User: The target is a DUF3060 domain-containing protein from Gemmatimonadota bacterium.

Target sequence: MRTPQTTSLVFRGSPGWAVRGMTSALFLVIAAACASDATAPEETVSEERYVLQSVDGSPLPFAVSLPPGPVSVEVTAGSVRVISTGTCSVSDTARIDNQGTVTTEVDIQSCTWTASGSAISLTFSDHAFTGTVVGTTLTLIQGDESWVYVGD

Starting minibinder: MTMEEIAKRLKRIRARLKNLSPEIFYQLLLGTYKYFKNQGEIEGVSDEELERIAQEVLREIEEEEQ

Predicted structure:
Amino acid sequence: MRTPQTTSLVFRGSPGWAVRGMTSALFLVIAAACASDATAPEETVSEERYVLQSVDGSPLPFAVSLPPGPVSVEVTAGSVRVISTGTCSVSDTARIDNQGTVTTEVDIQSCTWTASGSAISLTFSDHAFTGTVVGTTLTLIQGDESWVYVGD
Amino acid sequence: MTMEEIAKRLKRIRARLKNLSPEIFYQLLLGTYKYFKNQGEIEGVSDEELERIAQEVLREIEEEEQ
């Protein structure tokens, strides 16, 4: 008789072992183990979102075009999403006035990022940005222009 | 700003705003050239030559995007 296989072995109120004993009081705590497993954080993906505040110290909208001309283009909004897995995206919203016809364009581009201390680099298929993250402030440098974002 | 600096700046802007049509980008570039010519920062270049140079920059961008 060796098999109490109903032990299905794993024992009813729990896999059939360890269900009792006063020293098993420890295991009663462990009976919440299934909950522990459910509460154990697996790998979590986190995301930080930064919202564009200024370009070269001037608030939005940022004028790309210089007057006078038949076309004006302004950046009216922007954001950067940085994901803990090493991916990112940059969104820019532009208002285009073409001789009185106004349209809005949203441009979203995927990137990868790396960081070291406060330094951050974003790499796209055909270009890259460098900058810093200090507290909730992300600053990206493009040429001699500073694009400043704040985390929300 | 020089014409080379203007073109580099607007190419960086176009890298962010890739949905700008080629026609809009051409007009931004040409308008910026004319602005700085009127300020006296670009000299010795006719408006017709500015148009030609702006078209050349646009062709370079289109080739790079192939």

Expert: Every structure and binding outcome here comes from prediction, not measurement.

User: How does a variant with binder swaps R16P and I24F compare with the starting template?

Expert: It probably underperforms by far, with no reliable placement on the target. Binder R16 normally forms a salt bridge with target D92, hydrogen-bonds to Q142 and Y149, and rests against F129 and W147. Proline cannot replace that network and may distort helix 1. Phenylalanine might also crowd target V71, I96 and N98, where I24 sits.

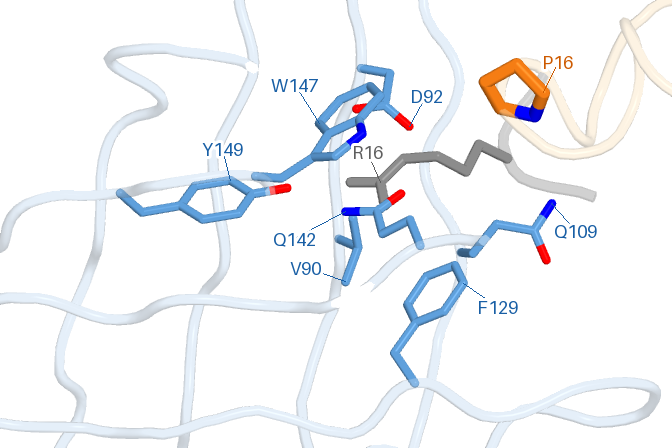
R16P near target D92, F129, Q142, W147 and Y149, with the old side chain gray, the new one orange and target residues blue. In every panel, a dashed line is a polar contact in that particular model; the text counts only contacts that most of the models share.

User: Would K18P with G31Q strengthen the grip?

Expert: Yes, predicted binding strengthens, and this variant becomes the template. In the binder's loop, P18 gives up lysine's salt bridge to target D126 and backbone hydrogen bond to D107, but nestles against D107 and Q109, perhaps stiffening the loop. On helix 2, where glycine had no consistent contact, Q31 touches target G69 and V71 and hydrogen-bonds to V71's backbone. Either swap could be responsible.

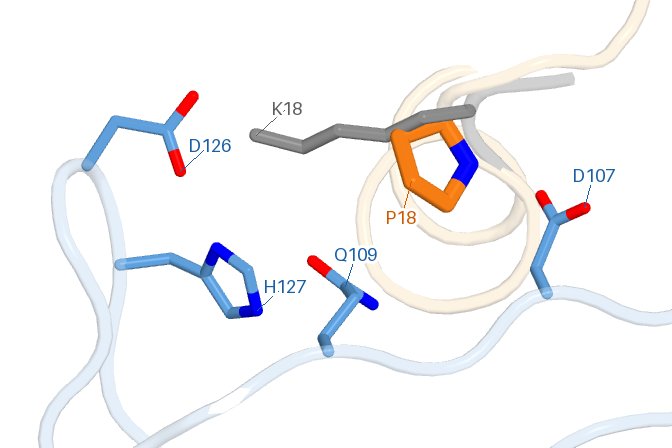
K18P beside target D107, Q109, D126 and H127.

User: Were the binder to carry N19R, how would it fare?

Expert: Likely far worse, with its placement uncertain. Loop residue N19 lies against target D107 and hydrogen-bonds to it through the backbone. Arginine's charge would seem to suit aspartate, but its length may not fit.

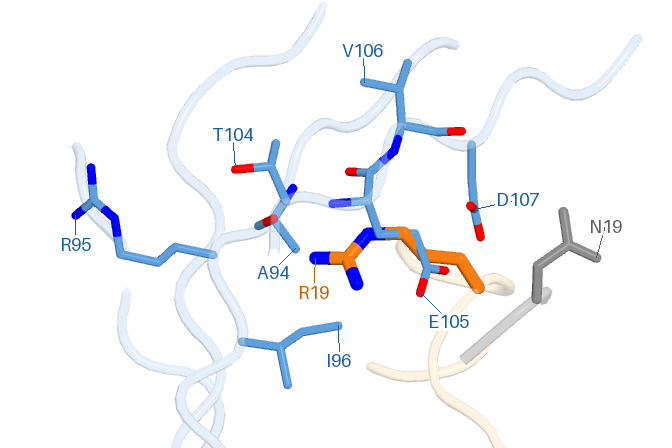
N19R laid onto the template's pose, near target E105, V106 and D107.

User: Is R9F with P18Y an improvement?

Expert: No, a large predicted regression, without a dependable binding position. Binder R9 touches target L66 from helix 1. Tyrosine removes proline's backbone constraint beside target D107 and Q109, although the two swaps' effects cannot be separated.

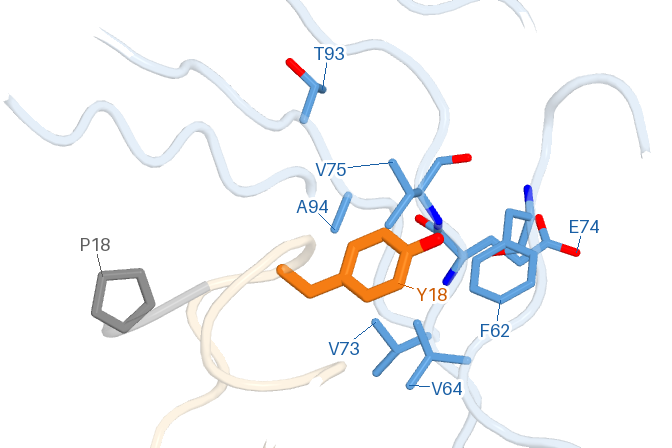
P18Y laid onto the template's pose, near target V64, V73 and A94.

User: Predict the consequence of R12G, P18V and L28F.

Expert: Probably much weaker engagement. On helix 1, G12 keeps a backbone hydrogen bond to target Q142 but loses arginine's salt bridges to D144 and E145. V18 preserves proline's contacts, and F28 adds target V64 to leucine's S65, V71 and V73. Binder A15 also leaves target H127 and F129. The extra hydrophobic contact apparently cannot offset the losses.

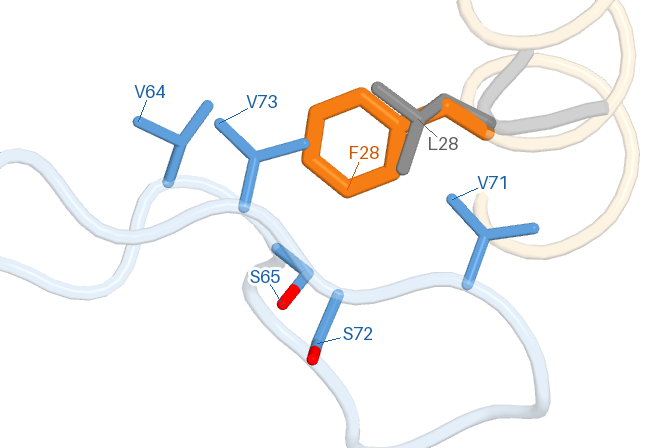
L28F among target V64, S65, V71 and V73.

User: What does R16L do to binding?

Expert: It sharply weakens predicted binding, leaving no convincing complex. Leucine could suit target F129 and W147, but cannot pair with D92 or hydrogen-bond to Q142 and Y149. This lone swap suggests that the site needs arginine's reach and polar tip.

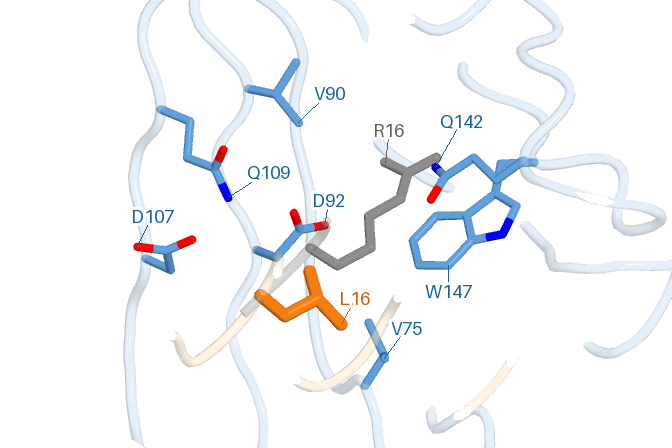
R16L near target D92, Q142 and W147.

User: Evaluate N19E with L20F.

Expert: It probably falls far below the template and finds no trustworthy fit. Glutamate brings negative charge toward target D107. Binder L20 rests on target I96 and makes a backbone hydrogen bond to E105, an arrangement a bulky ring might disturb.

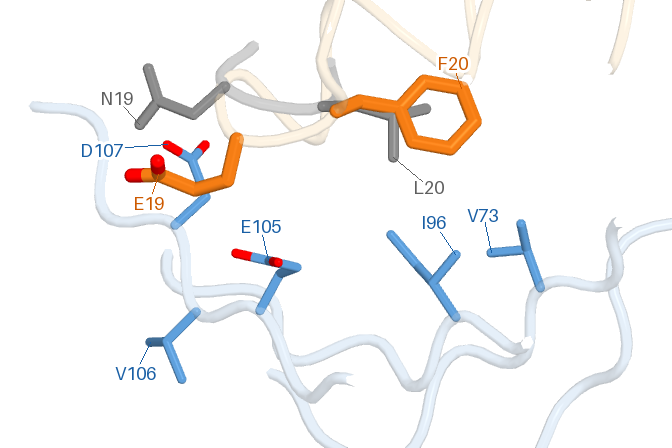
L20F and N19E near target I96, E105 and D107.

User: Would R9D, P18G and E65S tighten the grip?

Expert: No, the modelled grip weakens greatly and the binder shifts. D9 loses target L66, flexible G18 only grazes D107, and binder R12 loses its bonds to Q142 and D144. On helix 3, S65 removes a negative charge near target D126, but any relief seems insufficient.

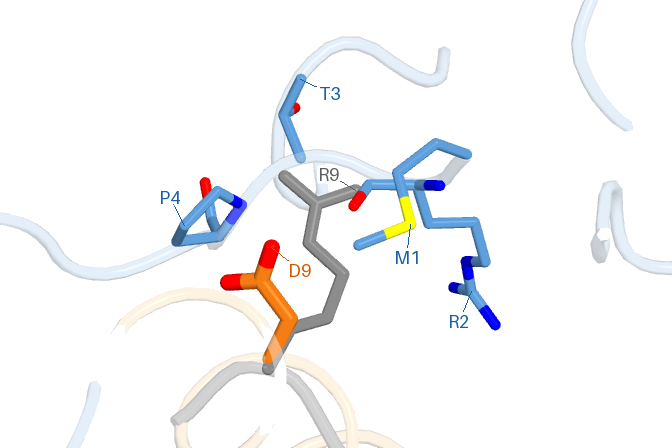
R9D with the old binder laid onto the new pose, near target M1, R2, T3 and P4.

User: How would the binder fare with L17Y, I24R and L28W?

Expert: Likely far worse, with no clear docking position. Binder L17 touches target A94 and D107, while I24 and L28 cover the hydrophobic patch around target V71. Two large rings and a charge plausibly overwhelm these close fits.

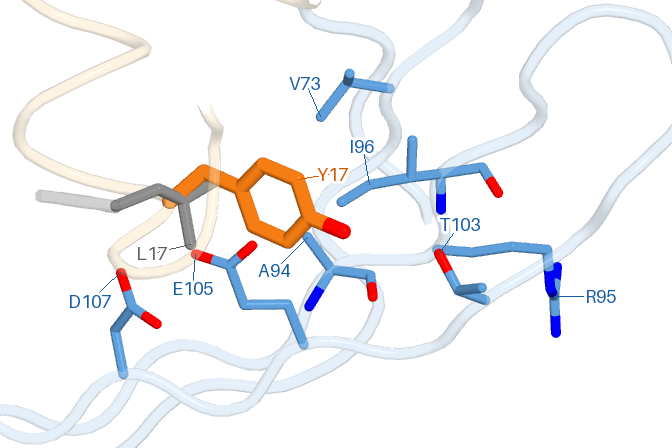
L17Y laid onto the template's pose, near target A94, I96 and D107.

User: Do R12L, N19D and Q31M improve binding?

Expert: No, they bring a steep predicted regression and an unresolved placement. Leucine cannot form salt bridges with target D144 and E145, aspartate may repel D107, and methionine lacks glutamine's amide for bonding to V71's backbone. Any could contribute.

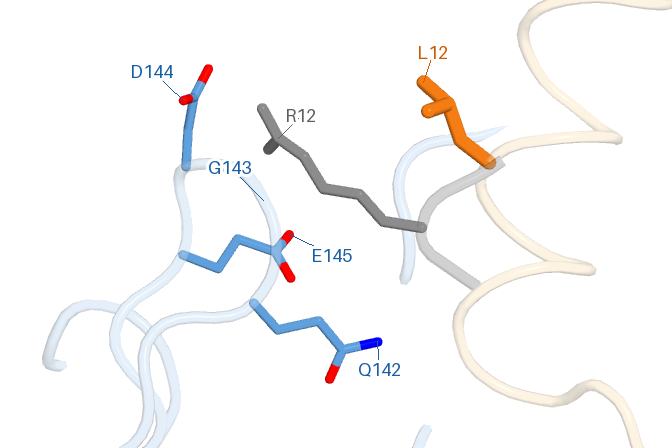
R12L beside target Q142, G143, D144 and E145.

User: What should I expect from R12A with L20E?

Expert: Probably much weaker engagement, with no credible arrangement. Alanine removes the positive charge facing the target's acidic loop. Glutamate puts a negative charge by hydrophobic target I96 and acidic E105, which should suit neither.

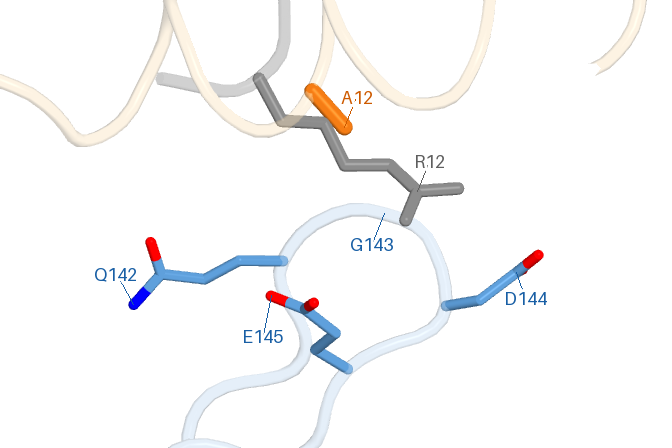
R12A beside target Q142, G143, D144 and E145.

User: What does P18V do alone?

Expert: It greatly weakens predicted binding, and the placement becomes unreliable. Valine retained target D107 and Q109 in the earlier triple variant, so those contacts don't explain this. Proline's hold on the loop's shape may be what matters.

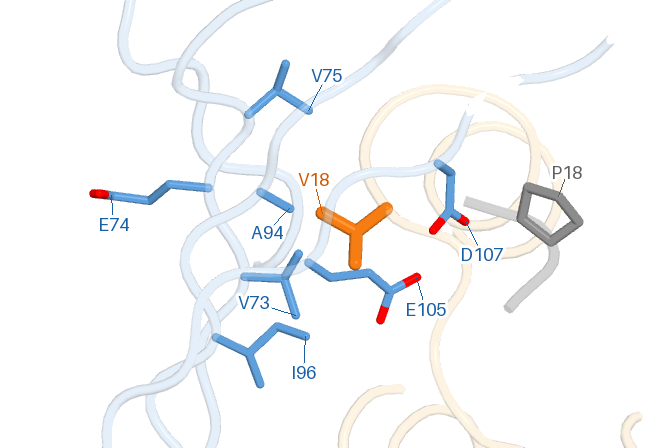
P18V laid onto the template's pose, near target A94, I96, E105 and D107.

User: How does L28Q compare with the template?

Expert: It probably underperforms by a wide margin. Glutamine leaves target S65 and V73 and hydrogen-bonds to the backbones of P67 and V71. The binder shifts, pulling its R12 away from target Q142 and G143. Leucine's hydrophobic fit appears worth more than these new bonds.

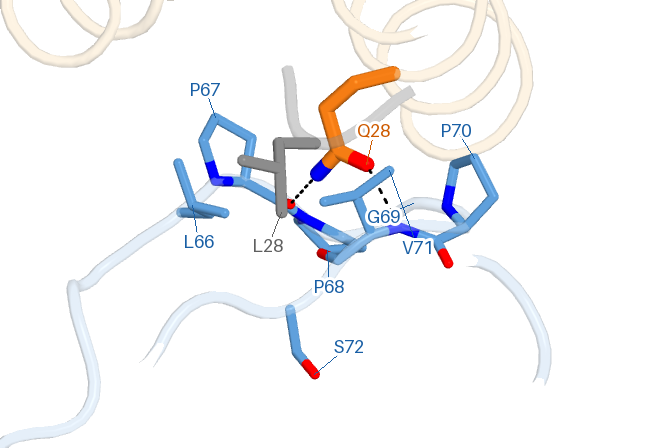
L28Q beside target P67, G69, P70 and V71.

User: Would N19L with I24V strengthen the hold?

Expert: No, the predicted hold is far weaker, with no settled position. Leucine puts a nonpolar side chain by charged target D107, while valine may underfill the space among V71, I96 and N98.

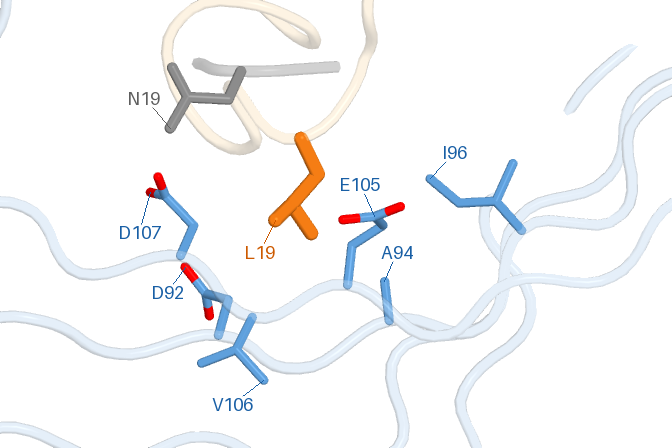
N19L near target E105, V106 and D107.

User: Were it to carry R9F, R12L and L20M, how would it do?

Expert: Likely worse, and in a different pose. F9 spreads from target L66 across P67, G69, P70 and V71. L12 abandons the acidic loop for P67, and M20 leaves I96, only brushing D107 and Q109. The added hydrophobic surface may draw helix 1 toward a poorer site.

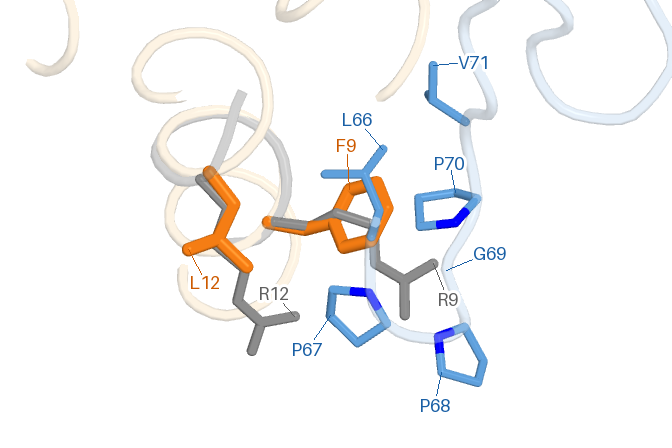
R9F and R12L with the old binder laid onto the new pose, near target L66, P67 and V71.

User: Does A15Q represent an improvement?

Expert: Yes, a predicted improvement, making this variant the template. On helix 1, glutamine keeps alanine's backbone hydrogen bond to target Q109 and its contact with H127. It loses F129 and the backbone bond to H127, but gains a hydrogen bond to Q142. That longer polar reach plausibly explains the gain.

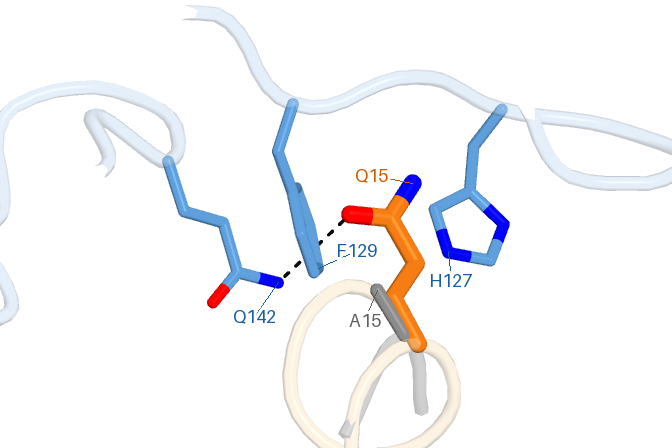
A15Q near target H127, F129 and Q142.

User: Predict the effect of R9K, Q27L and T32A.

Expert: Probably stronger engagement, so all three carry forward. K9 loses arginine's salt bridge to target E145 but touches S65 as well as L66. L27 gives target V71 a hydrophobic partner in place of glutamine, and A32 keeps P67 while releasing L66. Binder I13 now reaches target L66, and N19 adds a hydrogen bond to D107. No swap can be credited individually.

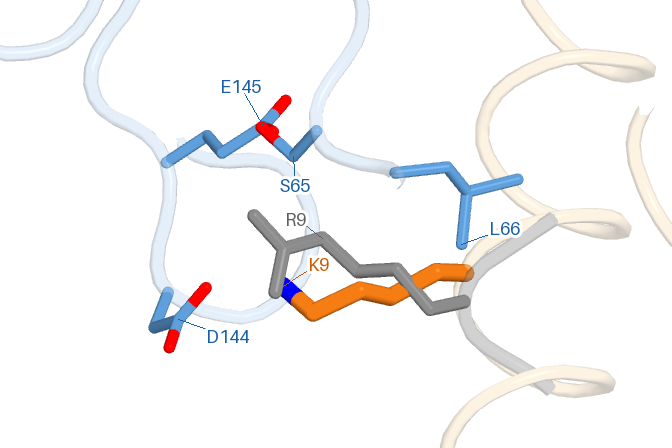
R9K near target S65, L66, D144 and E145.

User: Which design is best overall, and what does this target want?

Expert: The last variant, carrying R9K, A15Q, K18P, Q27L, G31Q and T32A. It is predicted to bind far better than the start, with a confidently modelled interface.

Final sequence: MTMEEIAKKLKRIRQRLPNLSPEIFYLLLLQAYKYFKNQGEIEGVSDEELERIAQEVLREIEEEEQ

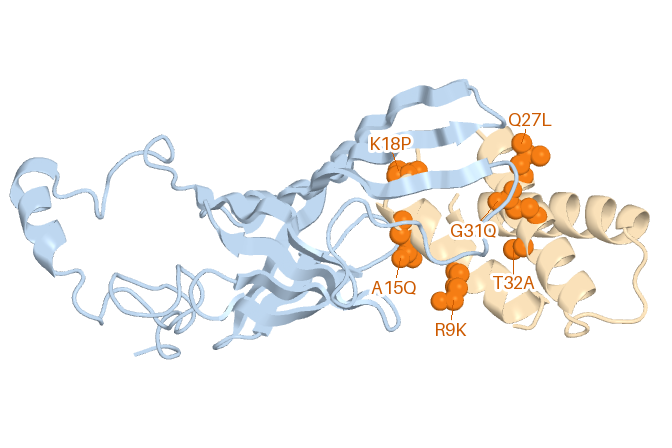
The final complex, target pale blue and binder pale orange, with side chains that differ from the start as orange spheres.

On helix 1, the predictions favor long polar side chains: R16 for target D92, Q142 and Y149, Q15 for Q142, and R12 for the acidic loop around D144. In the binder's loop, they favor rigid P18 and compact, neutral N19 against target D107, flanked by leucines at 17 and 20.

On helix 2, they favor aliphatic I24, L27 and L28 over the target patch formed by V71, V73 and I96, with Q31 bonding to V71's backbone. Support is clearest at binder positions 15, 16, 18, 19 and 28, which were swapped alone.

The predictions argue against removing the arginines at 12 and 16, loosening the loop, or putting polar groups or bulky rings on the hydrophobic patch, even where a swap gains contacts.